# Nanobody variants against a Mailhella phage tail assembly protein

The target was a phage tail assembly protein from Mailhella.

Target sequence: MNDVTPVTVTLNYPVQFGDELVTELKFTRRVRFSDMVDASAGALSMGDMARIIGRLTGQDRQVIMRLEGDDIARVMEAATPFLGSGRTTGE

Starting nanobody, numbered sequentially along the chain: QVQLQESGGGLVQAGGSLRLSCTASGRTSSITTVGWFRQAPGKDREFVAAIYLRLNTPDNAGSVKGRFTISRDNAKNTVYLQMNSLKPEDTAVYYCAALVRTGSSVFDLEAYWGQGTQVTVSS

Predicted complex (target, then binder):
Amino acid sequence: MNDVTPVTVTLNYPVQFGDELVTELKFTRRVRFSDMVDASAGALSMGDMARIIGRLTGQDRQVIMRLEGDDIARVMEAATPFLGSGRTTGE
Amino acid sequence: QVQLQESGGGLVQAGGSLRLSCTASGRTSSITTVGWFRQAPGKDREFVAAIYLRLNTPDNAGSVKGRFTISRDNAKNTVYLQMNSLKPEDTAVYYCAALVRTGSSVFDLEAYWGQGTQVTVSS
Repeated sequence: MNDVTPVTVTLNYPVQFGDELVTELKFTRRVRFSDMVDASAGALSMGDMARIIGRLTGQDRQVIMRLEGDDIARVMEAATPFLGSGRTTGE
Repeated sequence: QVQLQESGGGLVQAGGSLRLSCTASGRTSSITTVGWFRQAPGKDREFVAAIYLRLNTPDNAGSVKGRFTISRDNAKNTVYLQMNSLKPEDTAVYYCAALVRTGSSVFDLEAYWGQGTQVTVSS
């Protein structure tokens, strides 16, 4: 149905997680309702977004929580088309 | 600003059926998706089923595919989960949840949760 082109974000500030140095995040699928399994009530928190983005990129949420500098904004912007019903008019 | 009320839980024998209801009130026109999660004692909460309201499209977890059916009644702002062929492992608290988009920003996404309803399937 809708084709969402995969997006890779190369990190300006790679994140060390355990023995892995994470240098990029790759989005390959749209968000699903199931990705919201542990979301807080109300507006989604930064923790909620980290868990969701982690699921979309196959990374631990701590990698997302440890993004630095402009990588935070770059990753959030790249995530936009993969957050599902983010239409240009709102949904 | 959205309230969700579950009903229909209870005790049922294995092989039996139950229908859960989730009725939405408040600012319901902004709801885009309604669905169900469940949590058994000592386990993480897991996705059960969801329905996208605009396209009336259901989505079911693999573990309940073929046994559970999600549907809605537009006139009553109510979503139903029909649970057939129930097994003891379906025993859990079932939570209704709704996704709401409150604005034109891609990040104007909110979640709302019901209080939960207990389903107990006896062997």

All structures and binding effects described here were computed, and none was measured.

## Glu110Asp and Ala111Gly

Within the binder, the paired CDR3 changes Glu110Asp and Ala111Gly decreased predicted affinity for the target. Glu110 had rested against target loop residues Gly42 and Ala43, while Ala111 shared a backbone hydrogen bond with Gly42. The variant could not be placed reliably. A shorter side chain or a more flexible backbone may have loosened this pairing, but the two effects were not separated.

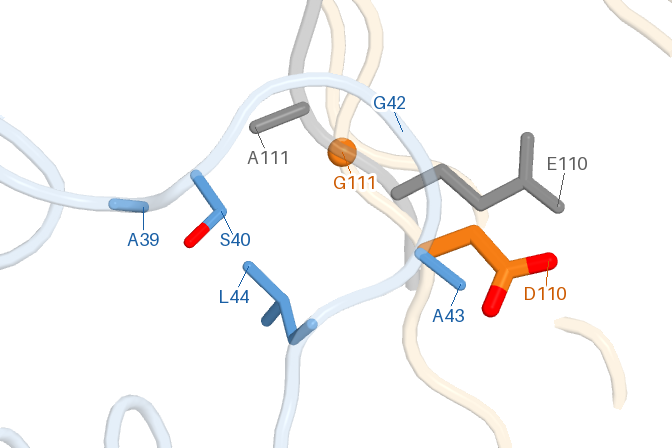
Binder Glu110Asp and Ala111Gly near target Gly42, Ala43 and Leu44, with old side chains gray, new ones orange and target residues blue. The close-ups each come from a single predicted structure, whose polar contacts are dashed; the discussion ignores those that don't recur across predictions.

## Ala111Thr

With Ala111Thr, the best design so far was predicted to be roughly matched as a binder. Threonine kept the backbone hydrogen bond with target Gly42 and added another to the backbone of target Ser40. That bond may only have repaid the cost of removing water from the hydroxyl. The starting design was kept.

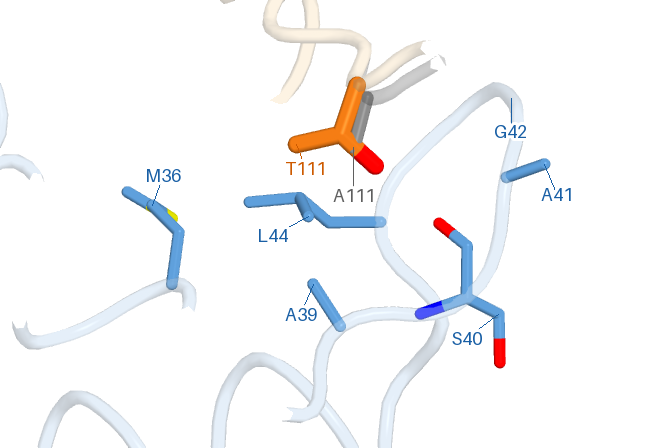
Binder Ala111Thr near target Ala39, Ser40 and Gly42.

## Ser104Leu

Our calculations indicated that Ser104Leu, in CDR3, was about neutral toward complex formation. Serine had made no lasting contact, and leucine only grazed target Thr80. Elsewhere, binder Leu99 lost its contact with target Phe33, as did binder Phe107 with target Met49. The larger hydrophobic side chain apparently found little to cover, and it was not retained.

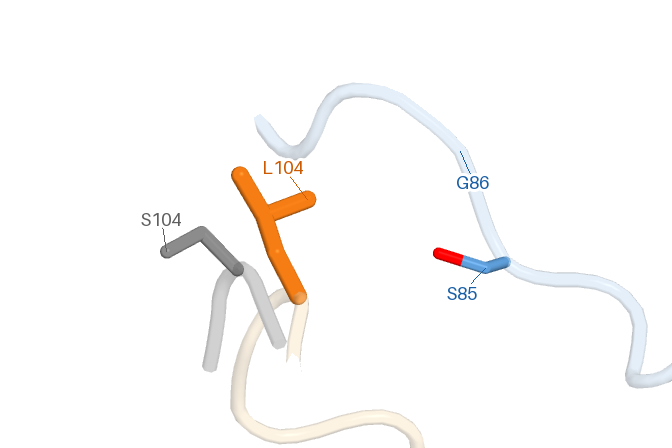
Binder Ser104Leu near target Ser85 and Gly86, with the old binder superimposed on the new pose.

## Thr32Val

For the Thr32Val variant, predicted affinity stayed about level with the best design so far. This CDR1 change replaced a hydroxyl with a methyl group at nearly constant size. Neither residue engaged the target consistently, which probably explained the indifference. Threonine stayed.

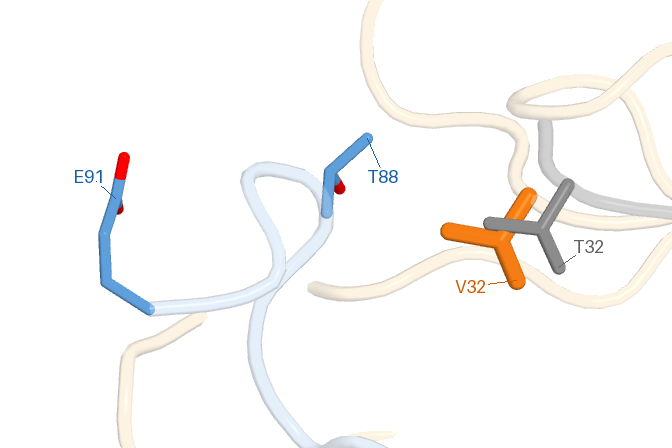
Binder Thr32Val with target Thr88 and Glu91.

## Leu99Tyr

The predicted affinity conferred by Leu99Tyr exceeded that of the best design so far. From CDR3, leucine had touched Phe33 and Met36 on a target helix. Tyrosine kept both, reached target Val31 and hydrogen-bonded to the backbone of target Leu83, although binder Phe107 lost contact with target Met49. A ring tipped with a hydroxyl seemed to suit a hydrophobic patch with a free backbone group at its edge. Tyr99 was carried forward.

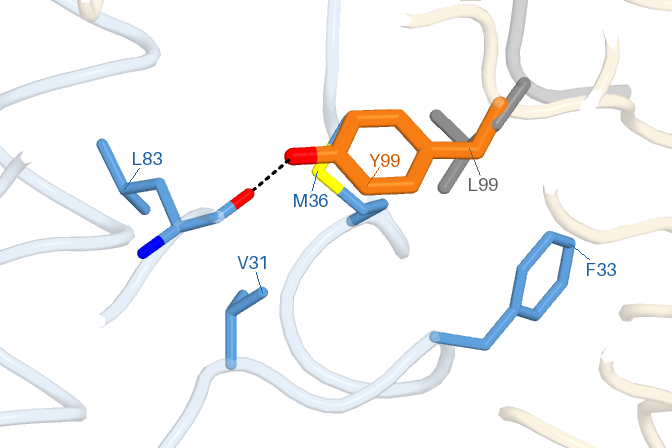
Binder Leu99Tyr among target Val31, Phe33, Met36 and Leu83.

## Thr33Leu

After Thr33Leu, in CDR1, the computed affinity was much lower than that of the Tyr99 design. Binder Thr33 had sat against target Phe33, and the leucine variant gave no dependable bound arrangement. The longer side chain may have crowded the target's ring.

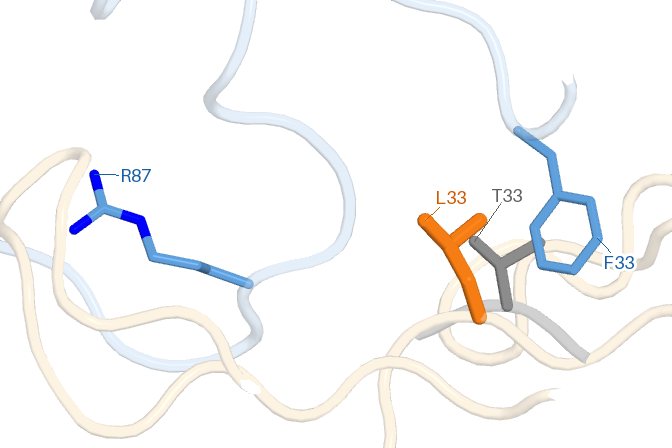
Binder Thr33Leu near target Phe33 and Arg87.

## Ala97Glu

Within the binder, the Ala97Glu change sharply decreased predicted affinity. Ala97, at the base of CDR3, had also touched target Phe33, and with glutamate the binding geometry became uncertain. A larger, charged group would plausibly lack both room and water beside that nonpolar ring.

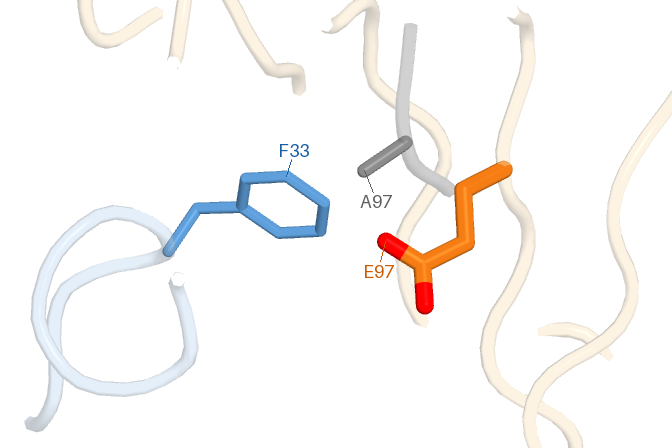
Binder Ala97Glu beside target Phe33.

## Ala111Lys

Against Ala111Lys, the best design so far was predicted to remain by far the better binder. Alanine had provided the backbone hydrogen bond with target Gly42, whereas the lysine variant yielded no trustworthy complex. Since threonine had been tolerated here, one possible cause was the cost of burying a positive charge.

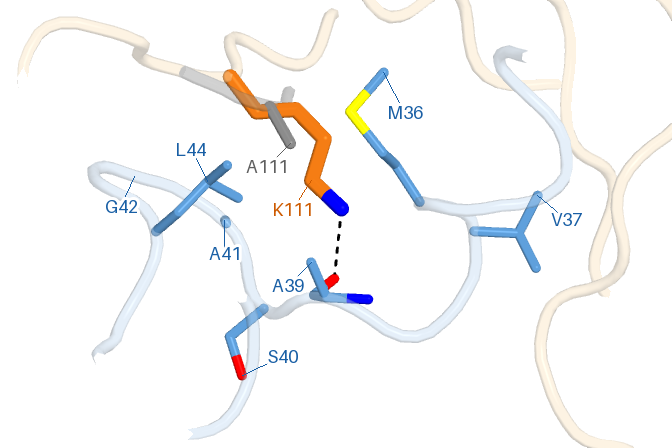
Binder Ala111Lys near target Met36, Ala39 and Gly42.

## Gly35Leu and Ala50Val

Our calculations indicated that Gly35Leu with Ala50Val strongly disfavored complex formation. Gly35 in CDR1 had lightly brushed target Phe33, and Ala50 in CDR2 had lain against it. No reliable placement emerged for the variant. Both changes added bulk around the same ring and may have filled the space it needed, though neither could be blamed individually.

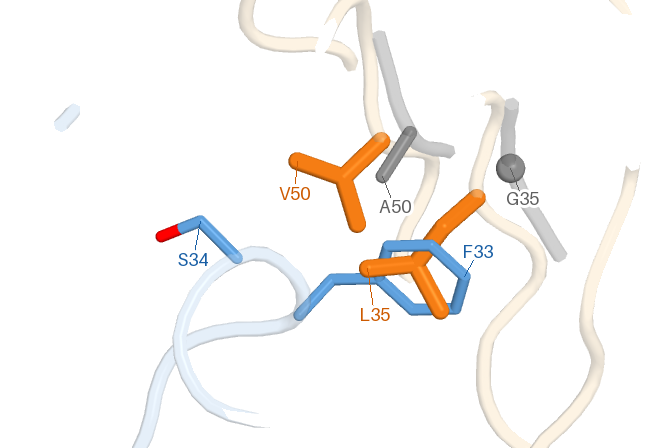
Binder Gly35Leu and Ala50Val near target Phe33 and Ser34, with the variant superimposed on the earlier design's pose.

## Val34Pro

For the Val34Pro variant, modelled affinity stayed roughly level with the best design so far. Valine and proline alike made only glancing contact with target Phe33, and binder Val106 lost its contact with target Met49. This CDR1 side chain seemed to contribute little directly to the interface. Valine was kept.

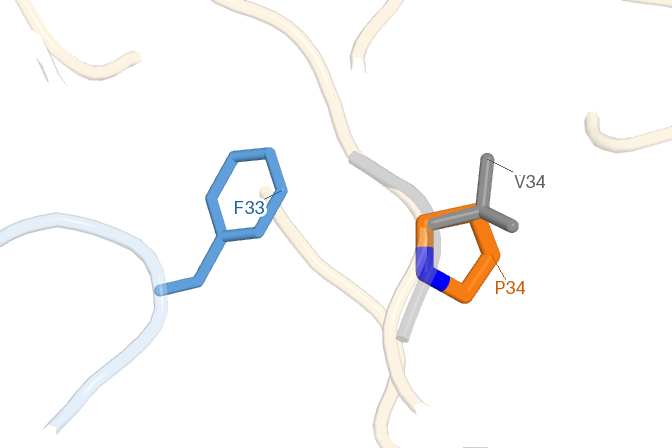
Binder Val34Pro beside target Phe33.

## Ala111Phe

The predicted affinity conferred by Ala111Phe far exceeded that of the best design so far. Phenylalanine preserved the backbone hydrogen bond with target Gly42 and settled against target Phe33, Met36 and Ala39. Binder Val106 also gained contact with target Thr80, and binder Tyr112 with target Gly42.

The ring appeared to fill a hydrophobic space that alanine and threonine had left open. This suggested that lysine had suffered from its charge more than its size. Phe111 was carried forward with Tyr99.

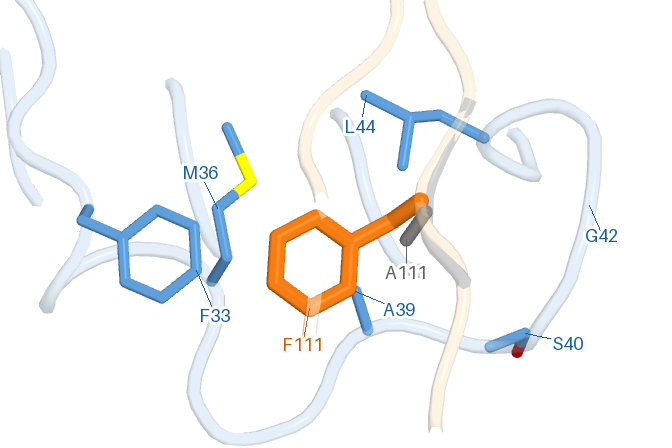
Binder Ala111Phe among target Phe33, Met36, Ala39 and Gly42.

## Gly35Met and Leu55Ser

After Gly35Met and Leu55Ser, the expected affinity was much lower than that of the design carrying Tyr99 and Phe111. Gly35 had just reached target Phe33, while Leu55 in CDR2 had no persistent target contact in that design. The variant's position on the target was unresolved. Crowding at binder position 35 would fit both this result and the earlier one with leucine, but that position was never changed alone.

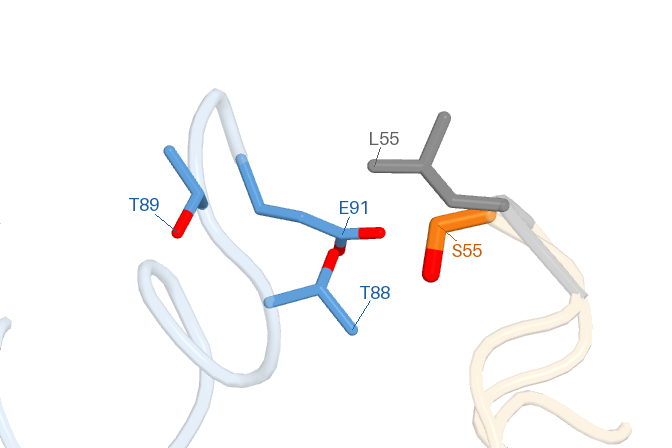
Binder Leu55Ser near target Thr88, Thr89 and Glu91, with the variant superimposed on the earlier design's pose.

## Leu109Arg

Within the binder's CDR3, the Leu109Arg change left predicted affinity essentially unaltered. Like leucine, arginine shared a backbone hydrogen bond with target Leu44 and lay against target Leu44 and Leu83. Binder Val106 lost its contacts with target Met49 and Thr80. Arginine's hydrocarbon stem may have stood in for leucine while its charged end remained in water. The change was not adopted.

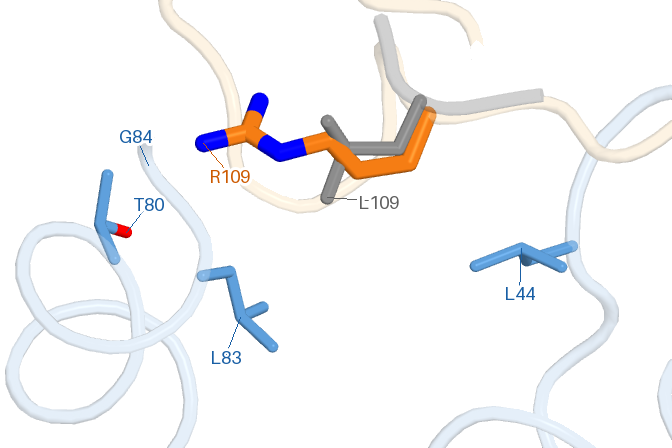
Binder Leu109Arg near target Leu44, Thr80 and Leu83.

## Arg101Gln and Leu109Trp

With Arg101Gln and Leu109Trp, both in CDR3, the best design so far was predicted to be outperformed. Arg101 had leaned on target Gly84, whereas glutamine held no stable contact. Trp109 kept leucine's backbone hydrogen bond and its contacts with target Leu44 and Leu83, and also covered Gly84. Binder Tyr99 regained contact with target Val31, while binder Val106 lost target Met49 and Thr80.

The broad indole ring may have covered this nonpolar surface more fully, but removing the arginine could also have helped. Neither change was tried alone, and both were carried forward.

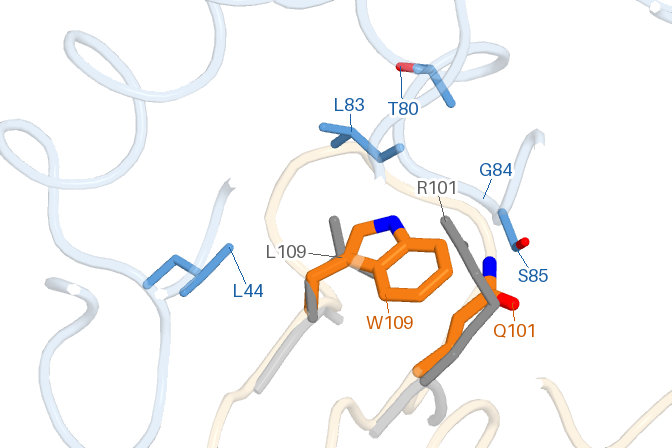
Binder Arg101Gln and Leu109Trp near target Leu44, Leu83 and Gly84.

## Tyr99Leu and Trp109Ile

Our calculations indicated that Tyr99Leu with Trp109Ile strongly disfavored complex formation. Leu99 still touched target Phe33 and Met36 but gave up target Val31 and the hydrogen bond to target Leu83. Ile109 stayed against target Leu44 and Leu83, losing the Gly84 contact and the backbone bond with Leu44. Binder Val106 recovered its contact with target Met49.

The loss agreed with the earlier advantage of tyrosine over leucine at position 99, although isoleucine's share remained unknown. Both aromatic residues were kept.

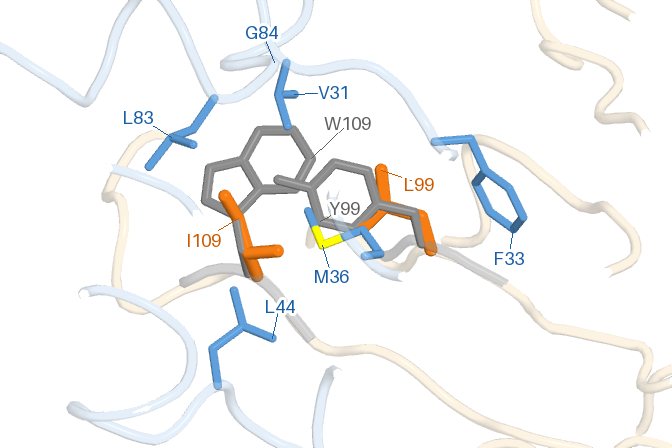
Binder Tyr99Leu and Trp109Ile among target Val31, Phe33, Leu44 and Leu83.

## Tyr52Phe and Tyr99Leu

For the variant combining Tyr52Phe and Tyr99Leu, predicted affinity fell steeply relative to the best design so far. Tyr52 in CDR2 had hydrogen-bonded to the backbone of target Phe33 and touched target Ser85. Phenylalanine, lacking the hydroxyl, met target Arg87 instead. Of Tyr99's partners, Leu99 retained only target Phe33.

Contacts gained between binder Phe107 and target Met76, and between binder Trp109 and target Met36, did not compensate. Losing the tyrosines' hydrogen bonds probably mattered, but the effect of Tyr52Phe was not isolated.

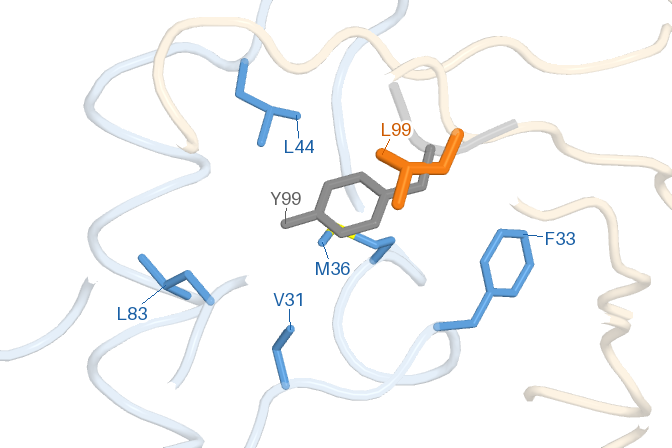
Binder Tyr99Leu near target Val31, Phe33, Met36 and Leu83.

## The resulting design and the target's preferences

The best design overall carried Leu99Tyr, Arg101Gln, Leu109Trp and Ala111Phe. It was predicted to bind far better than the starting nanobody, and its interface was modelled with confidence.

Final sequence: QVQLQESGGGLVQAGGSLRLSCTASGRTSSITTVGWFRQAPGKDREFVAAIYLRLNTPDNAGSVKGRFTISRDNAKNTVYLQMNSLKPEDTAVYYCAAYVQTGSSVFDWEFYWGQGTQVTVSS

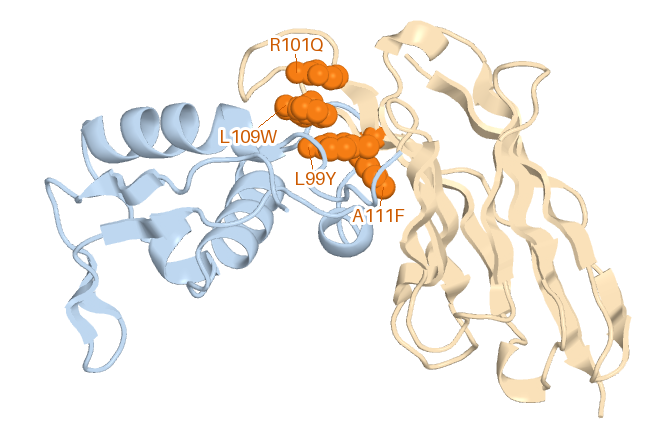
The whole final complex, with the target pale blue, the binder pale orange and side chains that differ from the start shown as orange spheres.

The predictions favored a binder that surrounded target Phe33 while leaving it room. Small residues at binder positions 33, 35, 50 and 97 bordered that ring, while framework Phe37, Arg45, Phe47 and Trp113 covered the target stretch from Phe33 to Ala41. Aromatic residues were favored where they could reach more nonpolar surface: most clearly binder Phe111, then Tyr99, and possibly Trp109, which was introduced together with Gln101.

The favored hydrogen bonds all went to the target's backbone. Binder Tyr52, Tyr99 and Trp113 bonded to target Phe33, Leu83 and Ala39, respectively, and the main chain at binder positions 109 and 111 paired with target Leu44 and Gly42. The changes tried at binder positions 32, 34 and 104 made little difference.

The predictions argued against enlarging the small residues around target Phe33, though the evidence at binder positions 35 and 50 came only from paired changes. They also favored keeping charge away from binder positions 97 and 111 and preserving the aromatic contacts of CDR3.